User: This site on a sigma-70 family RNA polymerase sigma factor from Actinomycetota mixes greasy side chains with charged ones, many of them arginines. How can a 63-residue minibinder cover the first kind while leaving the second with partners or water?

Target: MSTPQPDRERRFRTLHDDTYVDVLRFAQRRVHPSHAEDVVADAFLVAWRRLDQVPRKPDDARAWLFGIARHCLLNAQRGLKRHDALAVRIAETAPAVAAGPAEDEGVVRRLELAAAWHALSPAEQETLALCVFDDLTSAQAARVLGITAAAFRIRLLRARRALRRRLEPAPTPPVPAPAPTRLEARS

Starting binder: SALHAEFQRITKALVARIMELQRQIAAAGGKDKALIEQLRQVKEELQRVLTEYQFKLLDEYLA

Predicted starting complex, target first:
């Protein structure tokens, strides 16, 4: 009969090494950077205590950890409940990149994306982030949120549409027929 | 996706470098200005990579 502790420690170490960066990035997007490492530490403490529940598939284990981290984030923010949305931060500018004039088109695009992102609700941000930044399937993201995969897909469709709408130029009102200009004045 | 895989490789390497520098700074008593400056530069590079790939991932998703 093998001892549970050596196998348990090896399983935890493998899980930690495989997922630490992902969990850190997940927390960094959802809480002030000064608190992200504390959230990560709390999430892995919970994972250690619940290691018998970790899914065997690596992608599912990663999603399981994100669910734990989300719970830790909700607990760290007073007044938030399990069904509330966690806002997701995006960088507003690329400071080092913005210094180069040859990259002005990239800077403009990034400013547009950041502005559109900040106009989204926390629920829209969280829905998109689980798919786009956290690289979860709809089924995995649904488990993180505690909803059905079908419900998540509907939310994702709506959030994508909301983001695309905010990137479209505002419709220009119809312009009255142009009046003759001074440049067109009679010769 | 290939963009996620590239992002993961780059960020894992940068985080490993940060952790190594933090160990070296602690071993030197916390006062080695060259190591502290290297750590600052690697953290700035990580921030730059995080910002760049967030926008790339959004653009890819919206295409």
């Amino acid at each position: 009969m093998s001892t549970p502790q050596p196998d348990r420690e090896r399983r935890f170490r493998t899980l930690h090494d495989d997922t630490y960066v992902d969990v850190l990035r997940f927390a960094q997007r959802r809480v002030h950077p000064s608190h992200a490492e504390d959230v990560v530490a709390d999430a892995f403490l919970v994972a250690w205590r619940r290691l018998d529940q970790v899914p065997r598939k690596p992608d599912d284990a990663r999603a399981w950890l994100f669910g734990i981290a989300r719970h830790c984030l909700l607990n760290a923010q007073r007044g938030l409940k399990r069904h509330d949305a966690l806002a997701v931060r995006i960088a507003e500018t690329a400071p080092a990149v913005a210094a180069g004039p040859a990259e002005d088109e990239g800077v403009v695009r990034r400013l547009e994306l950041a502005a559109a992102w900040h106009a989204l609700s926390p629920a829209e941000q969280e829905t998109l982030a689980l798919c786009v930044f956290d690289d979860l399937t709809s089924a995995q993201a649904a488990r993180v949120l505690g909803i059905t995969a079908a419900a998540f897909r509907i939310r994702l469709l709506r959030a994508r549409r909301a983001l695309r709408r905010r990137l479209e130029p505002a419709p220009t009102p119809p312009v009255p027929a142009p009046a003759p200009t001074r440049l067109e004045a009679r010769s | 996706s290939a963009l996620h895989a590239e992002f993961q490789r780059i960020t894992k390497a940068l985080v490993a470098r940060i952790m190594e520098l933090q160990r070296q700074i602690a071993a030197a008593g916390g006062k080695d200005k060259a190591l502290i400056e290297q750590l600052r530069q690697v953290k700035e590079e990580l921030q730059r990579v995080l910002t760049e790939y967030q926008f790339k991932l959004l653009d890819e998703y919206l295409a």

Expert: Each step tests that against the reference, meaning the best design so far. All structures and outcomes here come from computation rather than measurement.

User: Is L58→K favourable or unfavourable for binding?

Expert: Strongly unfavourable, by prediction. L58, on the binder's second helix, rests against target W117 and F133. With lysine, no reliable bound structure emerges, probably because a charge is costly to bury there.

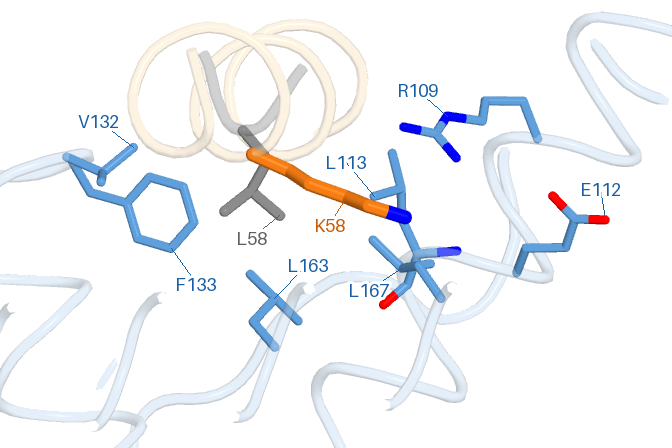
L58→K laid onto the reference pose, with the old side chain gray, the new one orange and target residues, including L113 and F133, blue. Dashes in these pictures mark polar contacts in a single prediction; the discussion ignores those that don't recur across predictions.

User: Could K12→Y weaken the interaction?

Expert: Unlikely; predicted binding stays similar. Either side chain at this first-helix position touches target V21. Binder F55 adds contact with target A91, but K12 stays.

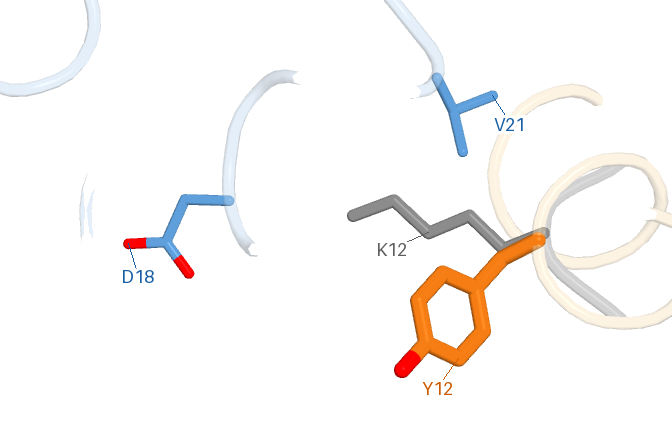
K12→Y beside target D18 and V21.

User: Is Q54→N better, worse or the same as the reference?

Expert: Far better in the predictions, so it becomes the reference. Q54, on the second helix, lies against target I90 and F133. Asparagine keeps both contacts and adds hydrogen bonds to target R29 and the I90 backbone, suggesting that the shorter side chain places its amide better. Binder T11, Q47 and L50 also gain contacts, while Y61 loses a backbone hydrogen bond.

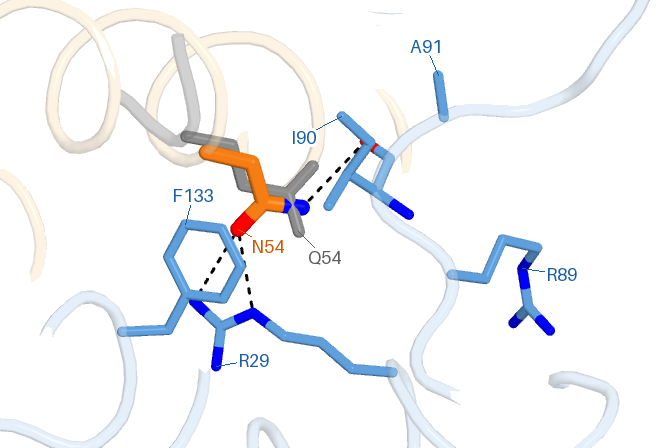
Q54→N with target R29, I90 and F133.

User: Would Q47→F + E52→M + L58→Q be preferred over the reference?

Expert: No, the reference is expected to bind far better. There, Q47 meets target P33, E52 grazes target R110, and L58 lies against the aromatic pair. The variant has no dependable pose. A polar residue at 58 is again suspect, though the other changes may contribute.

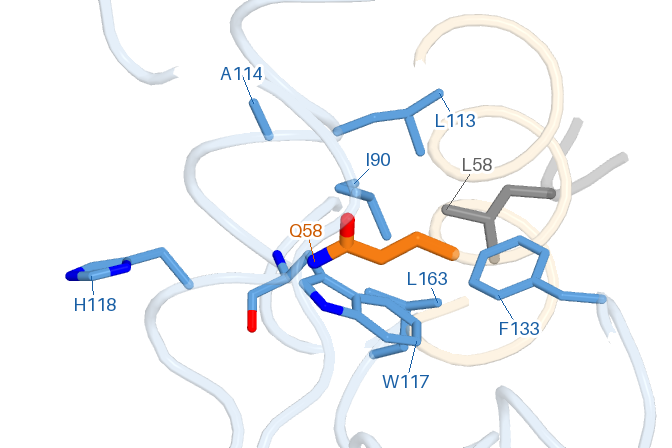
L58→Q laid onto the reference pose, near target L113, W117 and F133.

User: Is H4→Y + Q8→R + L62→W favourable or unfavourable?

Expert: Very unfavourable, as modelled. Y4 still touches target D135 but loses histidine's hydrogen bond to the target V132 backbone. Position 8 trades a hydrogen bond with target R25 for one to the D18 backbone and a salt bridge with D22. Near the binder's end, W62 touches target L163, R164 and L167 but loses a backbone hydrogen bond to R164. No single change can be blamed.

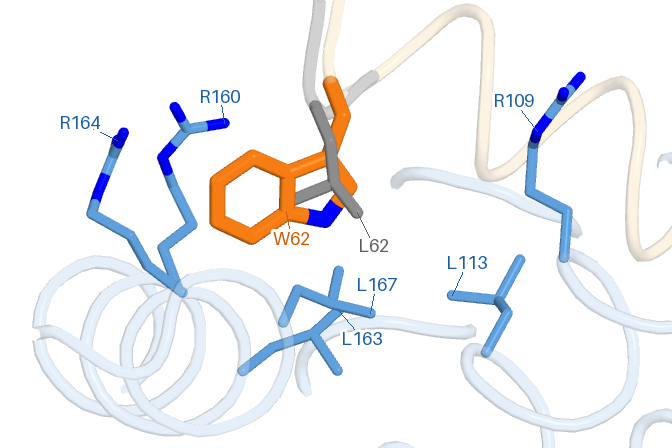
L62→W with target L163, R164 and L167.

User: Could E52→Q weaken binding?

Expert: Unlikely; it is computed to stay similar. Both side chains only brush target R110, so the charge seems to matter little here. E52 remains.

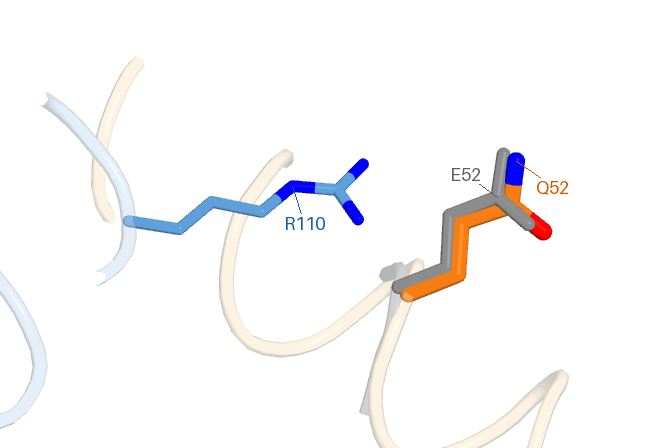
E52→Q beside target R110.

User: Is V15→E + E52→G + L62→F better, worse or the same?

Expert: Far worse, by prediction. V15, on the first helix, touches target Y20 and V21, whereas glutamate keeps only V21. G52 stays marginal to the interface, but glycine may loosen the helix. F62 meets target R160, L163 and R164 without the backbone hydrogen bond, and binder H4 loses its hydrogen bond too. Any of these could contribute.

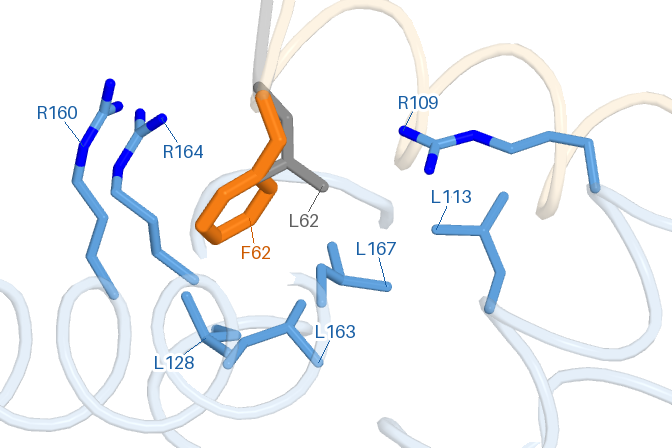
L62→F among target R160, L163 and R164.

User: Would H4→K be preferred?

Expert: No, the reference is predicted to bind better. Lysine forms a salt bridge with target D135 but gives up the hydrogen bond to the target V132 backbone. Apparently the charge pair does not repay that loss.

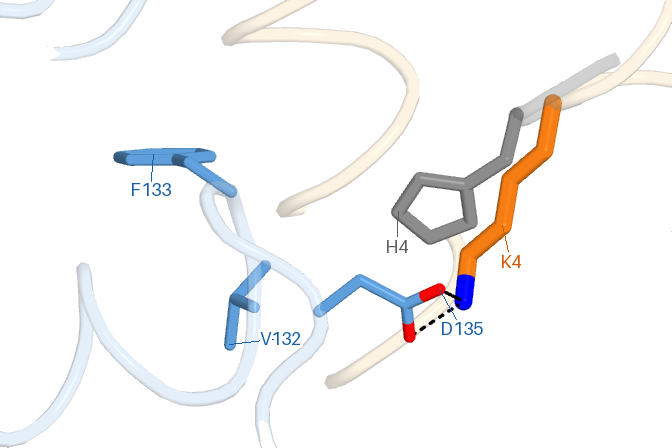
H4→K with target V132, F133 and D135.

User: Is N54→F + F55→M + L62→W favourable or unfavourable?

Expert: The prediction is strongly unfavourable. F54 touches target I90, W117 and F133, but its ring cannot make asparagine's hydrogen bonds. M55 keeps phenylalanine's partners, target I90, R110, L113 and A114, while W62 again lacks the backbone bond to target R164. Losing N54 plausibly matters, though this step does not isolate it.

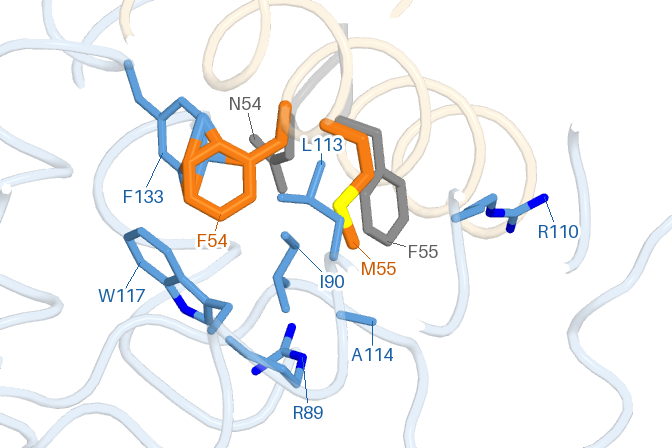
N54→F + F55→M with target I90, L113, W117 and F133.

User: Could E52→N + L58→A + L62→F weaken the interaction?

Expert: Yes, it is expected to weaken it greatly. N52 gains a hydrogen bond to target R110, but A58 loses target W117 and F133, touching only L113. F62 reaches more target residues yet loses its backbone hydrogen bond. Alanine may leave the hydrophobic patch underfilled, though the bulkier residue at 62 could also hurt.

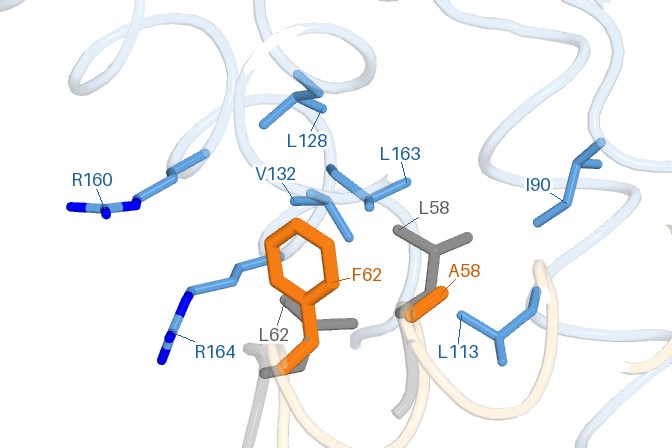
L58→A + L62→F near target L113, L128, L163 and R164.

User: Is Q8→R + E52→K + D59→E better, worse or the same?

Expert: About the same, as computed, so the reference stands. R8 pairs with target D22 instead of hydrogen bonding to R25, but nearby positive charges on target R25 and R62 may offset that. K52 has no lasting contact, and position 59 moves its salt bridge from target R109 to R110.

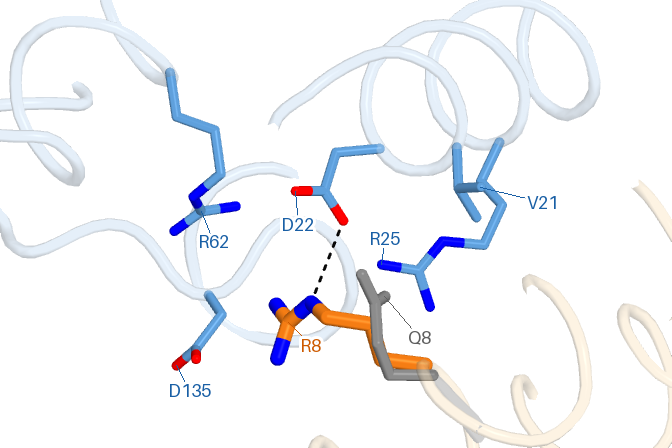
Q8→R with target D22, R25 and R62.

User: Would F7→I + K43→Q + E52→D be preferred?

Expert: No; neither design is predicted to bind better, and nothing carries forward. I7 touches target R25 as phenylalanine does. Q43 drops a salt bridge with target E37 while D52 gains one with target R110, possibly an even trade.

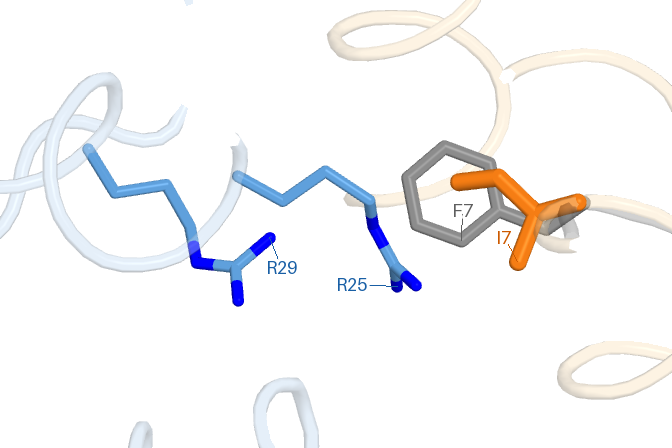
F7→I beside target R25 and R29.

User: Is Y61→F favourable or unfavourable?

Expert: Neither; it looks neutral in the model, and Y61 stays. Both rings lie against target L128, V132 and R160, and F61 adds a backbone hydrogen bond to that arginine. The hydroxyl appears dispensable.

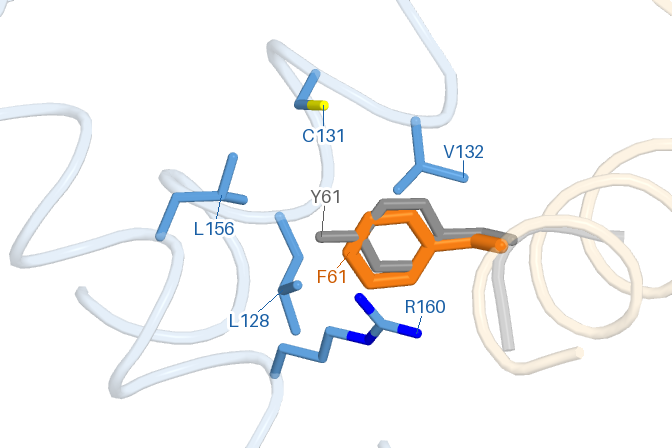
Y61→F with target L128, V132 and R160.

User: Could F7→V + L46→F + D59→E weaken binding?

Expert: Unlikely; it is predicted to strengthen it, and all three changes enter the reference. L46 hardly reaches target L24 and Q28, whereas the larger F46 settles against both. V7 largely withdraws from target R25, and E59 pairs with target R110 instead of R109. Binder M19, L50 and E52 gain contacts with target Y20, R29 and R110, respectively. Better filling at 46 is plausible, but is not tested alone.

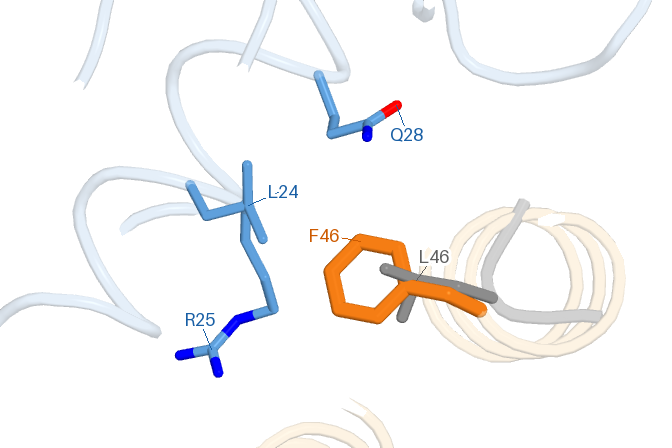
L46→F with target L24, R25 and Q28.

User: Is L50→A + K56→Q + E59→H better, worse or the same?

Expert: Worse, by prediction. A50 loses leucine's contacts with target R25 and R29. Q56 gives up a faint touch on target R110, and H59 loses the salt bridge there, only skimming target L113. Binder Q8 and T11 also lose hydrogen bonds to target R25. Lost packing and lost polar contacts may both count.

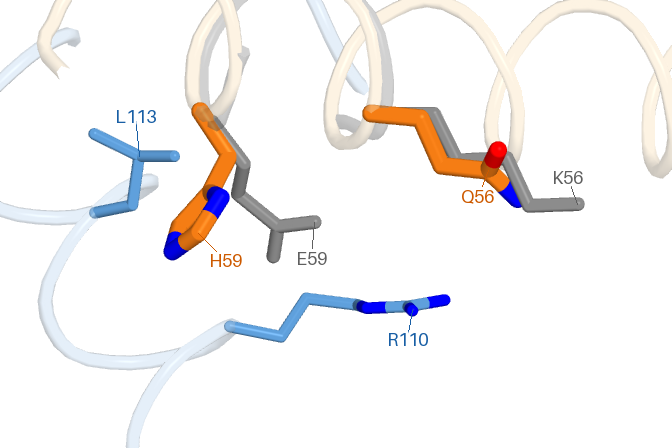
K56→Q + E59→H near target R110 and L113.

User: Which design comes out best overall?

Expert: The one carrying F7→V + L46→F + Q54→N + D59→E. It is predicted to bind far better than the start, with a confidently modelled interface.

Final binder: SALHAEVQRITKALVARIMELQRQIAAAGGKDKALIEQLRQVKEEFQRVLTEYNFKLLEEYLA

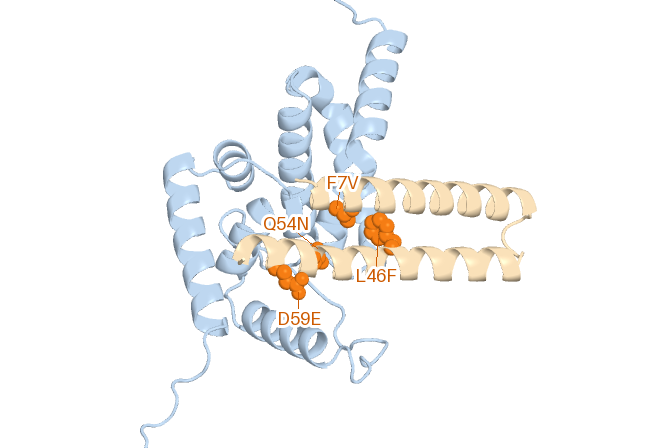
The final complex, with the target pale blue, the binder pale orange and side chains that differ from the start as orange spheres.

User: What does this target want from a binder?

Expert: The predictions favour a hydrophobic face on the second helix, supported by well-placed hydrogen bonds. Single changes make the clearest case for leucine at 58 against target W117 and F133, asparagine at 54 bonding to target R29 and the I90 backbone, and histidine at 4 bonding to the target V132 backbone.

Binder F55 and an aromatic ring at 61 extend that face. Combined changes suggest, less firmly, phenylalanine at 46, leucine at 50 and 62, valine at 15 and an acid at 59. Positions 7, 12 and 52 look more tolerant.

The predictions argue against lysine at 4 or 58. Polar or tiny residues at 58 and aromatics at 62 also look best avoided, although that evidence comes mostly from combinations. An extra salt bridge or a larger side chain does not by itself improve predicted binding.